The target was a phosphopantetheine-binding protein from Corynebacterium, or possibly one domain of it. The site was a largely helical surface with a short loop, rich in acidic side chains and interspersed with hydrophobic ones.

Target sequence: MTAQRDRVAEFVCEILYIDDEDLIDGDDTDLREFGLDSVRFMMLLDALELTGEEGVVQRIFAVPTIRTLVEETCRR

Starting antibody Fv: VH: EVQLQQSGAELVKPGASVKLSCKASGYTFTSFAIHWVKQRPGRGLEWIGRIRPYTGITKYNLKFKSKATLTVDKPSSTAYMQLSSLTSEDSAVYYCARKGRGPNYTLGYWGQGTTLTVSS VL: QAVVTQESALTTSPGETVTLTCRSSTGAVTTLNFANWVQEKPRHLFTGLIGGTSKRDPGVPARFSGSLIGNKAALTITGAQTEDEAIYFCALVINFVEVFGGGTKLTVL

Modelled complex:
């Protein structure tokens, strides 16, 4: 879980071009505040191998946070 | 004030290794990645890689993957870059740098640079 | 390996508008490349200017602006000043790696 959280956080920071300081609410930080558009969102899902799951996209889009991304990677 | 204080100039022989340091102050060290950049005269800048001090996770330019090793010491707020199997091509000024606070800022804080000379 | 290409040198005069460009060997530059610009003055003095294609870092004069023009990133100095004489580097994120250009030496006079 910690290693998976760190992997997810790394992709998030790379794709949004941000640092840990920008995550003001930690894993619950709303990633939409960093220009998470549909292209970047799909890049993130692809990097985490989440694009093939029914309902996953909708669940993450509703609460777009590191916590949600980690939870979805752990469901499979 | 944010400062990145780098170690002094190094004169080393080919084949040796060297470890360069970058001591951060004026901010929470674990909150920002430390980037390393190489500058040779007339050759511009080359990004070597970065390390995120909180996790220790690194990313390297593939060109430098077997040359450079990035580490941190959190208690001393110091980032390190070890360069191995030195050749004359490694003679350069090396910088550590960090981005400005906030999304989409560029590398706004730079160390003063460390000159490395590899000479037989 | 991706190559980022800049003009090697440009000359302008005080008060003129000059545009520096930044091209990628891998294709058109888009906002996903997070184009950024840094200025180097003598004695290795580096100052960040523009990040995320067009965002001025704090304290950077308004005469500096960043944009995408055609397939390139661009740094425009509107009303160049003599203190703008410097080397300007761009960097692009390509496949999660920062790639710097060779730098443009800007002469103002």
């Amino acid at each position: 879980m910690t290693a998976q959280r760190d992997r997810v956080a790394e992709f998030v920071c790379e794709i949004l071009y941000i640092d840990d300081e920008d995550l003001i609410d930690g894993d619950d930080t709303d990633l939409r505040e960093f220009g998470l558009d549909s292209v970047r969102f799909m890049m993130l899902l692809d990097a985490l191998e989440l694009t093939g799951e029914e309902g996953v996209v909708q669940r993450i889009f509703a609460v777009p946070t590191i916590r949600t991304l980690v939870e979805e990677t752990c469901r499979r | 004030e944010v400062q990145l204080q780098q170690s002094g100039a190094e004169l080393v022989k080919p084949g040796a290794s060297v470890k360069l340091s970058c001591k951060a102050s004026g901010y929470t060290f674990t909150s920002f990645a430390i980037h390393w950049v190489k500058q040779r005269p007339g050759r511009g800048l080359e990004w070597i890689g970065r390390i995120r001090p909180y996790t220790g996770i690194t990313k390297y330019n593939l060109k430098f993957k077997s040359k450079a090793t990035l580490t941190v010491d959190k208690p001393s707020s110091t980032a390190y870059m070890q360069l191995s199997s030195l050749t004359s091509e490694d003679s350069a000024v090396y910088y550590c740098a960090r981005k400005g606070r906030g999304p989409n800022y560029t590398l706004g804080y730079w160390g003063q640079g460390t000159t490395l000379t590899v000479s037989s | 390996q991706a190559v980022v290409t800049q003009e090697s040198a440009l000359t302008t005069s005080p008060g003129e508008t000059v545009t520096l460009t930044c091209r990628s060997s891998t294709g058109a530059v888009t906002t996903l490349n997070f184009a950024n610009w840094v200025q180097e003055k003598p004695r290795h003095l580096f100052t960040g200017l523009i990040g995320g294609t067009s965002k001025r870092d704090p304290g950077v004069p308004a005469r500096f602006s960043g944009s995408l023009i055609g397939n390139k990133a661009a740094l425009t100095i509107t009303g160049a000043q003599t203190e703008d004489e410097a080397i300007y580097f761009c960097a692009l994120v390509i496949n999660f790696v920062e790639v710097f250009g060779g730098g443009t030496k800007l002469t103002v006079l």

Residues are numbered sequentially along each chain, with binder residues marked VH or VL. Initially, VH faced target Asp6, Glu10, Glu14 and the stretch from Tyr17 to Asp22, while VL covered target Glu14 to Tyr17, Val39, Arg40 and Met43. All structures and outcomes below were computed with a structural model and remain unverified by measurement.

## Candidate 1: VH Tyr54Arg

VH Tyr54Arg appeared to improve predicted binding. The tyrosine, in CDR-H2, had only grazed target Asp20, whereas arginine formed salt bridges with target Asp6 and Asp20. These attractions probably outweighed the cost of placing a positive charge near target Arg5. The variant became the working design.

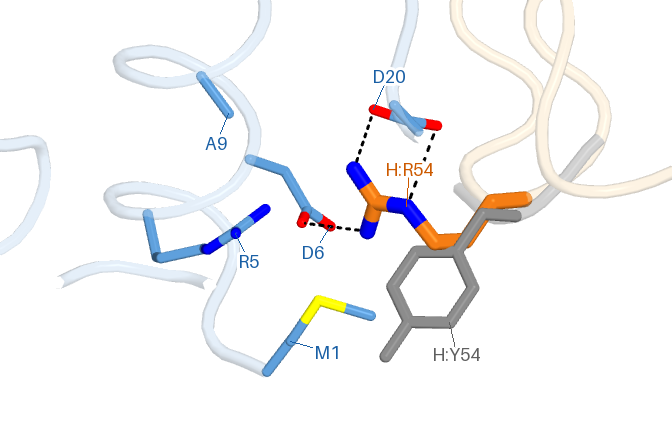
VH Tyr54Arg is shown with the old side chain in gray, the new one in orange, and target residues including Arg5, Asp6 and Asp20 in blue. Each close-up shows one of several predicted models, with close polar atoms joined by dashes; the text counts only contacts that most of the models share.

## Candidate 2: VH Lys99Phe

For VH Lys99Phe, the model expected binding to fall sharply. The CDR-H3 lysine had rested against target Tyr17. A rigid ring may not have fitted where the flexible chain lay, but the variant could not be placed reliably on the target. Lysine was retained.

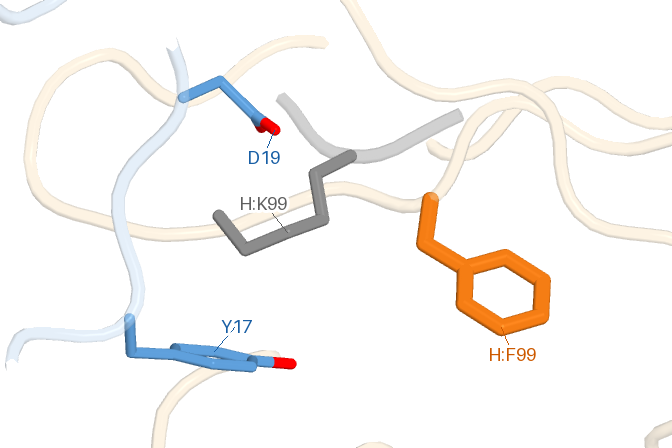
VH Lys99Phe is shown with target Tyr17 and Asp19.

## Candidate 3: VH Arg52Lys

Predicted affinity following VH Arg52Lys turned out much lower. The CDR-H2 arginine had lain against target Glu10 and formed salt bridges with it and target Asp19. No dependable complex emerged with lysine, suggesting that positive charge alone could not replace arginine's broad guanidinium group. The change was discarded.

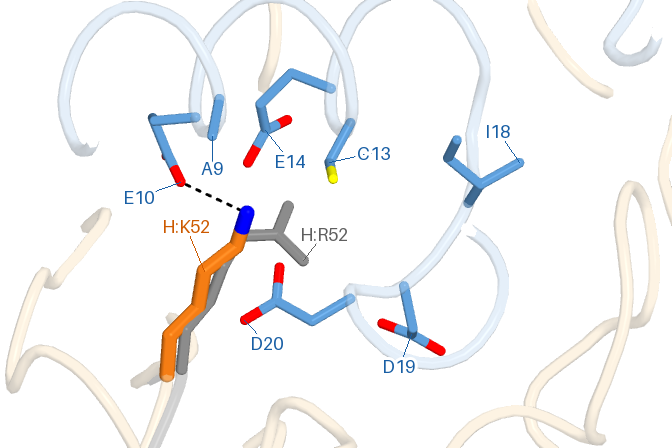
VH Arg52Lys is shown among target residues including Glu10, Cys13 and Asp19.

## Candidate 4: VH Arg101Lys + VH Asn104Asp

With VH Arg101Lys + VH Asn104Asp, both in CDR-H3, modelled binding got better. Lysine still lay against target Glu21 but lacked arginine's salt bridge to it in this model. The asparagine had brushed target Tyr17, while aspartate made no persistent contact. These contacts did not explain the gain, and neither change was tested alone. Both entered the working design.

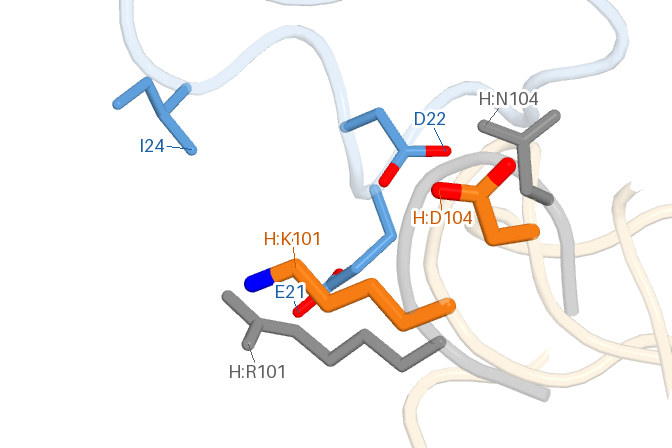
VH Arg101Lys + VH Asn104Asp is shown with target Glu21, Asp22 and Ile24.

## Candidate 5: VH Arg52Ile

The VH Arg52Ile variant greatly underperformed the working design in predicted binding. Its placement was uncertain, but a short, nonpolar side chain could not reproduce the salt bridges to target Glu10 and Asp19, which probably contributed to the loss. Arginine was kept.

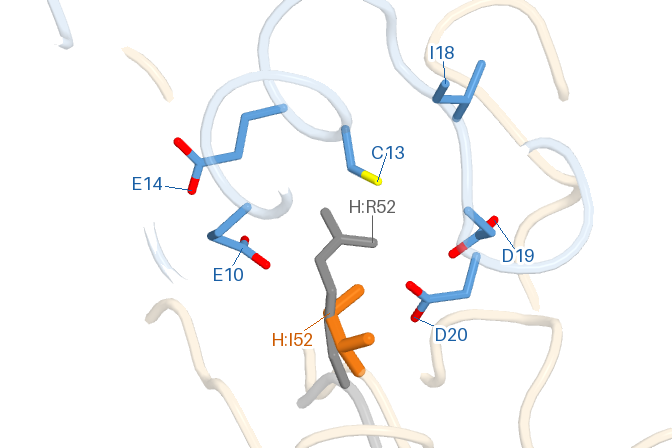
VH Arg52Ile is overlaid on the earlier design's pose, near target Glu10, Cys13 and Asp19.

## Candidate 6: VH Tyr105Gln + VL Phe34Ala

In computed binding, VH Tyr105Gln + VL Phe34Ala made the binder far inferior to the working design. In CDR-H3, glutamine only skimmed target Tyr17, as tyrosine had. In CDR-L1, alanine kept the phenylalanine's contact with target Tyr17 but no longer reached target Leu16.

Elsewhere, target Asp20 lost its backbone hydrogen bond with VH Ser31 and its packing against VH Arg54. VH Pro103 shifted from target Ile18 to target Phe34, and VH Lys101 gained a salt bridge to target Glu21. Reduced hydrophobic coverage may have unsettled the interface, although the effects of the changes could not be separated. Neither was adopted.

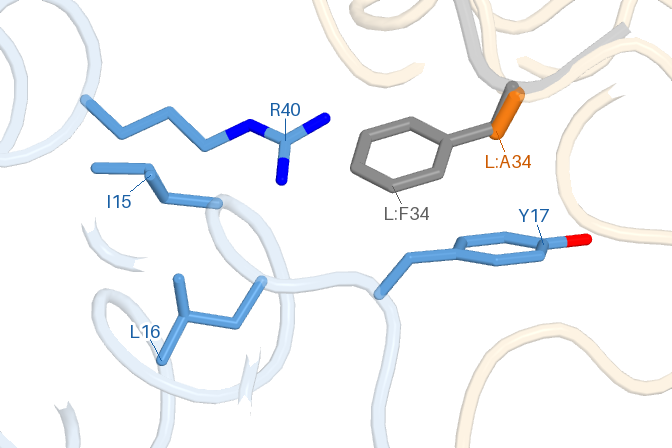
VL Phe34Ala is shown with target Ile15, Leu16, Tyr17 and Arg40.

## Candidate 7: VH Arg52Lys

VH Arg52Lys, now made in the updated working design, appeared to impair predicted binding severely. Lysine kept the salt bridge to target Asp19, leaned on target Tyr17 and hydrogen-bonded to the backbone of target Ile18, but did not engage target Glu10. The VH Ser31 hydrogen bond to target Glu21 was also lost, along with the packing of VH Arg54 against target Asp20 and of VH Lys101 against target Glu21. Lysine seemed unable to span the carboxylates as arginine did, and was rejected.

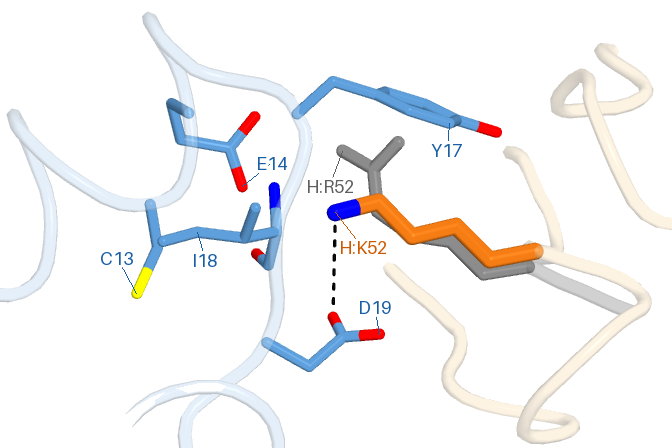
VH Arg52Lys is shown near target Tyr17, Ile18 and Asp19, with the old binder overlaid on the new pose.

## Candidate 8: VL Phe34Leu

For VL Phe34Leu, binding was expected to fall. Like alanine, leucine touched target Tyr17 but missed target Leu16, and a new contact between VH Pro103 and target Phe34 did not compensate. The breadth of the aromatic ring probably mattered beyond its hydrophobicity. Phenylalanine stayed.

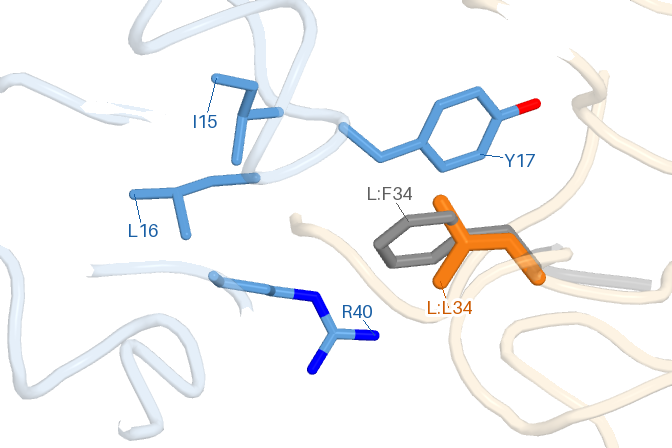
VL Phe34Leu is shown with target Ile15, Leu16, Tyr17 and Arg40.

## Candidate 9: VH Arg52Glu

Computed affinity after VH Arg52Glu came out far lower. No trustworthy binding geometry was found. Glutamate would presumably have been repelled by target Glu10 and Asp19, the arginine's partners, and it was not carried forward.

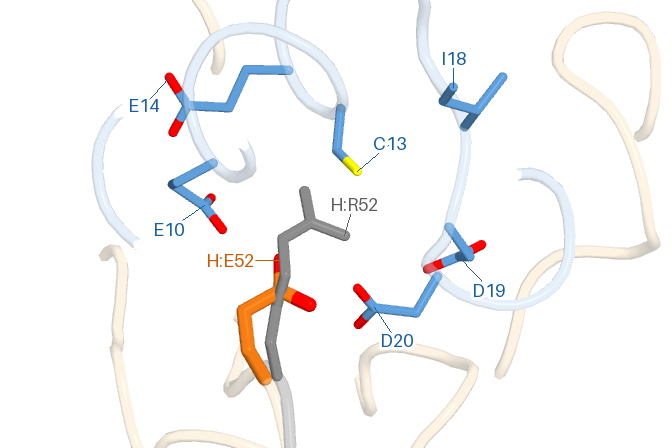
VH Arg52Glu is overlaid on the earlier design's pose, near target Glu10, Glu14 and Asp19.

## Candidate 10: VH Tyr105Ser

When it came to VH Tyr105Ser, predicted binding got better. Serine, like tyrosine, made only marginal contact with target Tyr17, while nearby VH Pro103 gained packing against target Phe34. A smaller side chain may have let CDR-H3 settle more favorably. However, the same proline contact had appeared in candidates 6 and 8, so it was not a sufficient explanation. Serine joined the working design.

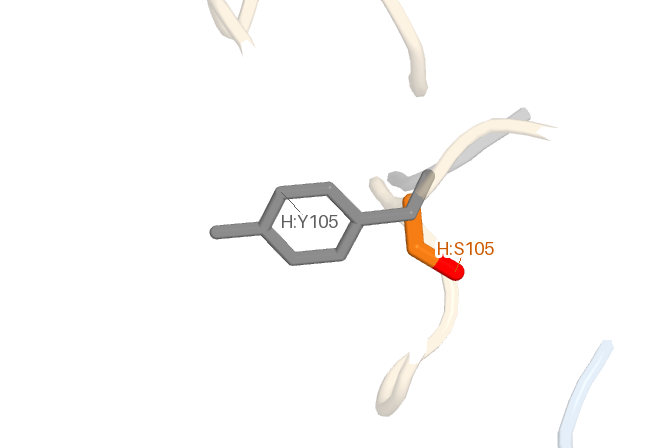
VH Tyr105Ser is shown with no target residue close enough to be drawn.

## Candidate 11: VH Arg54Tyr + VH Ile57Ala

The VH Arg54Tyr + VH Ile57Ala variant fell far short of the working design in modelled binding. The restored tyrosine lay against target Glu21, giving up the salt bridges to target Asp6 and Asp20. Alanine, also in CDR-H2, lost the isoleucine's contact with target Glu10. Packing also lapsed between VH Lys101 and target Glu21 and between VL Phe96 and target Glu14, although VL Leu32 reached target Met43. The result agreed with candidate 1, but the alanine's share in it was unknown. Both changes were dropped.

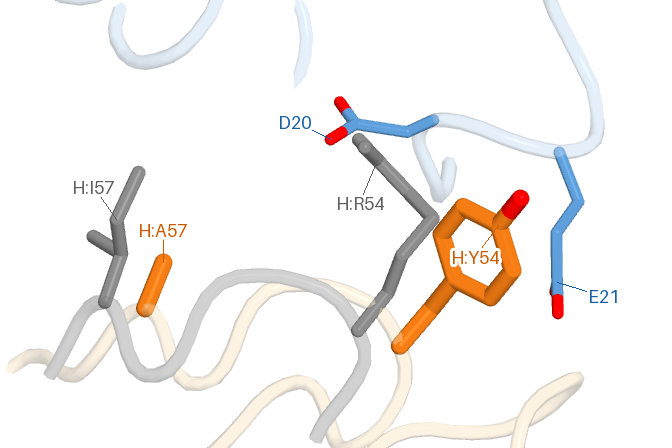
VH Arg54Tyr + VH Ile57Ala is shown with target Asp20 and Glu21, with the old binder overlaid on the new pose.

## Candidate 12: VH Ile57Phe + VL Phe96Ile

In terms of predicted binding, VH Ile57Phe + VL Phe96Ile left the binder roughly on par with the working design. VH Phe57 kept the contact with target Glu10 and extended to target Asp6 and Arg7. In CDR-L3, VL Ile96 kept target Glu14 but lost target Ile15 and Met43. Packing gained in one place may have offset packing lost in the other. The working design was left unchanged.

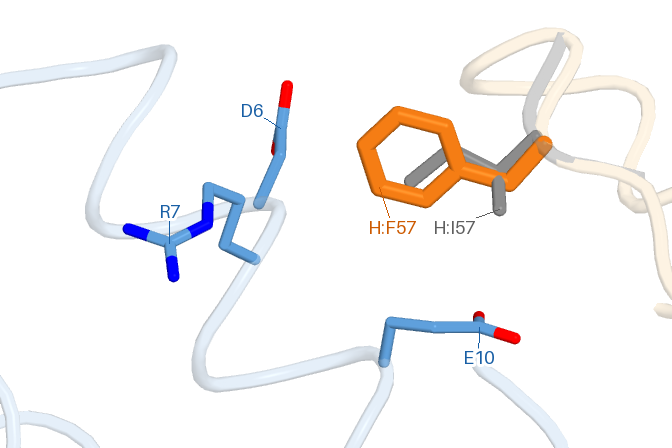
VH Ile57Phe is shown with target Asp6, Arg7 and Glu10.

## Candidate 13: VH Gly102Pro + VL Phe34Leu

VH Gly102Pro + VL Phe34Leu appeared to weaken predicted binding greatly. The CDR-H3 glycine had made a backbone hydrogen bond to target Asp22, and VL Phe34 had covered target Leu16 and Tyr17. The variant's own contacts could not be assigned reliably. Leucine alone had cost less in an earlier background, so proline, which restricts the backbone and lacks an amide hydrogen, probably added to the loss. Neither change was kept.

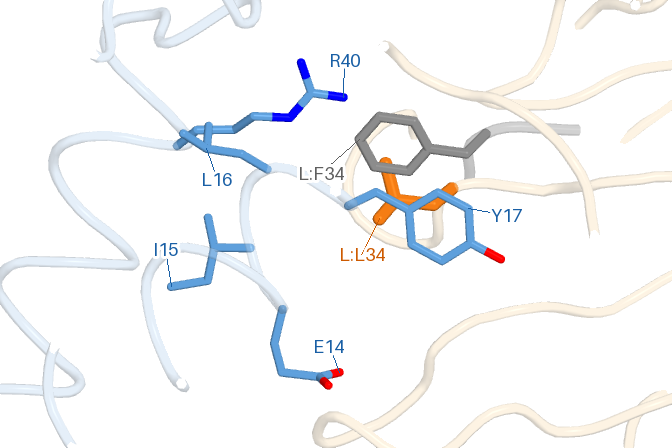
VL Phe34Leu is shown among target residues including Leu16, Tyr17 and Arg40.

## Candidate 14: VH Phe32His + VH Arg52His

For VH Phe32His + VH Arg52His, the model expected a steep fall in binding. The CDR-H1 phenylalanine had rested against target Asp19 and Glu21, and the arginine had bridged target Glu10 and Asp19. With no credible complex for the variant, the loss could not be apportioned between the histidines. Both were discarded.

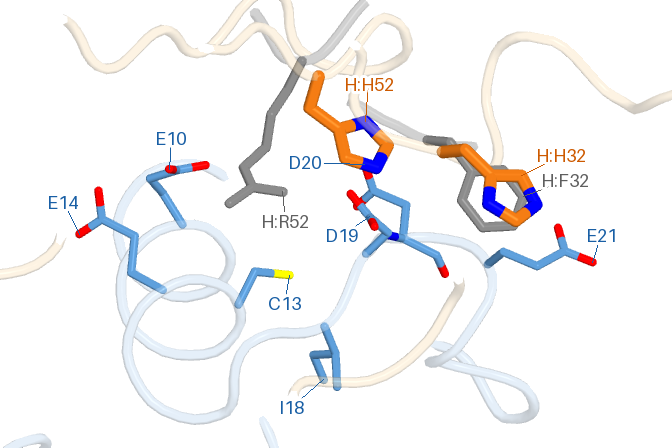
VH Phe32His + VH Arg52His is overlaid on the earlier design's pose, near target Glu10, Asp19 and Glu21.

## Candidate 15: VH Arg52His

Predicted affinity following VH Arg52His alone turned out much lower. Histidine touched and hydrogen-bonded to target Asp20 instead of pairing with target Glu10 and Asp19. It was probably too short, and too seldom charged at neutral pH, to replace arginine, which was retained.

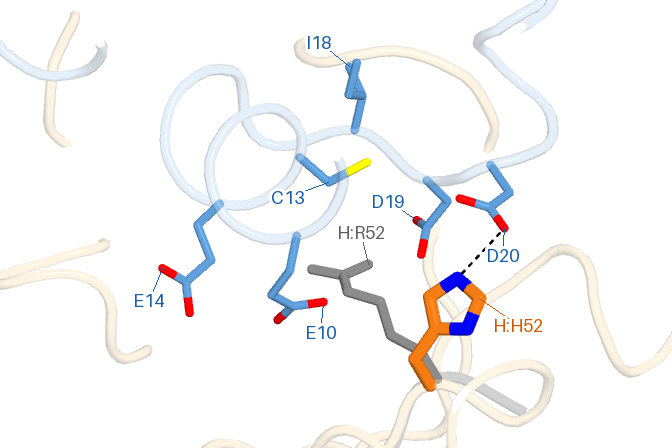
VH Arg52His is shown among target residues including Glu10, Asp19 and Asp20.

## Final design and target preferences

The best design was candidate 10, which carried VH Tyr54Arg + VH Arg101Lys + VH Asn104Asp + VH Tyr105Ser. It was predicted to bind far better than the starting Fv, and its interface was modelled with confidence.

Final sequence: VH: EVQLQQSGAELVKPGASVKLSCKASGYTFTSFAIHWVKQRPGRGLEWIGRIRPRTGITKYNLKFKSKATLTVDKPSSTAYMQLSSLTSEDSAVYYCARKGKGPDSTLGYWGQGTTLTVSS VL: QAVVTQESALTTSPGETVTLTCRSSTGAVTTLNFANWVQEKPRHLFTGLIGGTSKRDPGVPARFSGSLIGNKAALTITGAQTEDEAIYFCALVINFVEVFGGGTKLTVL

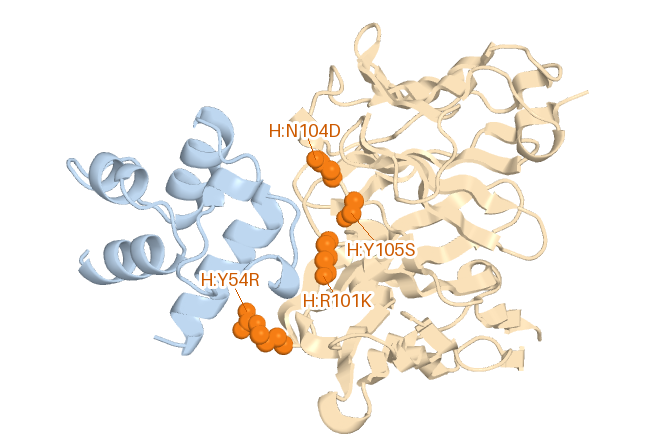
The final complex is shown with the target in pale blue, the binder in pale orange, and side chains that differ from the start as orange spheres.

The predictions favored positive side chains placed to span the target's carboxylates: VH Arg52 between target Glu10 and Asp19, and VH Arg54 between target Asp6 and Asp20. In the final model, VH Arg50 also paired with target Glu10 and Glu14, VH Lys59 with target Glu14, and VH Lys101 with target Glu21, though none of these was tested individually. Backbone hydrogen bonds from VH Ser31, Ala33 and Gly102 held the target from Asp19 to Asp22.

Around target Leu16 and Tyr17, the predictions favored an aromatic ring at VL position 34, a flexible lysine at VH position 99, and a small serine over tyrosine at the peripheral VH position 105. They disfavored every tested replacement of VH Arg52, even lysine, as well as phenylalanine at VH position 99 and smaller side chains at VL position 34. On the weaker evidence of paired changes, they also argued against alanine at VH position 57 and proline at VH position 102.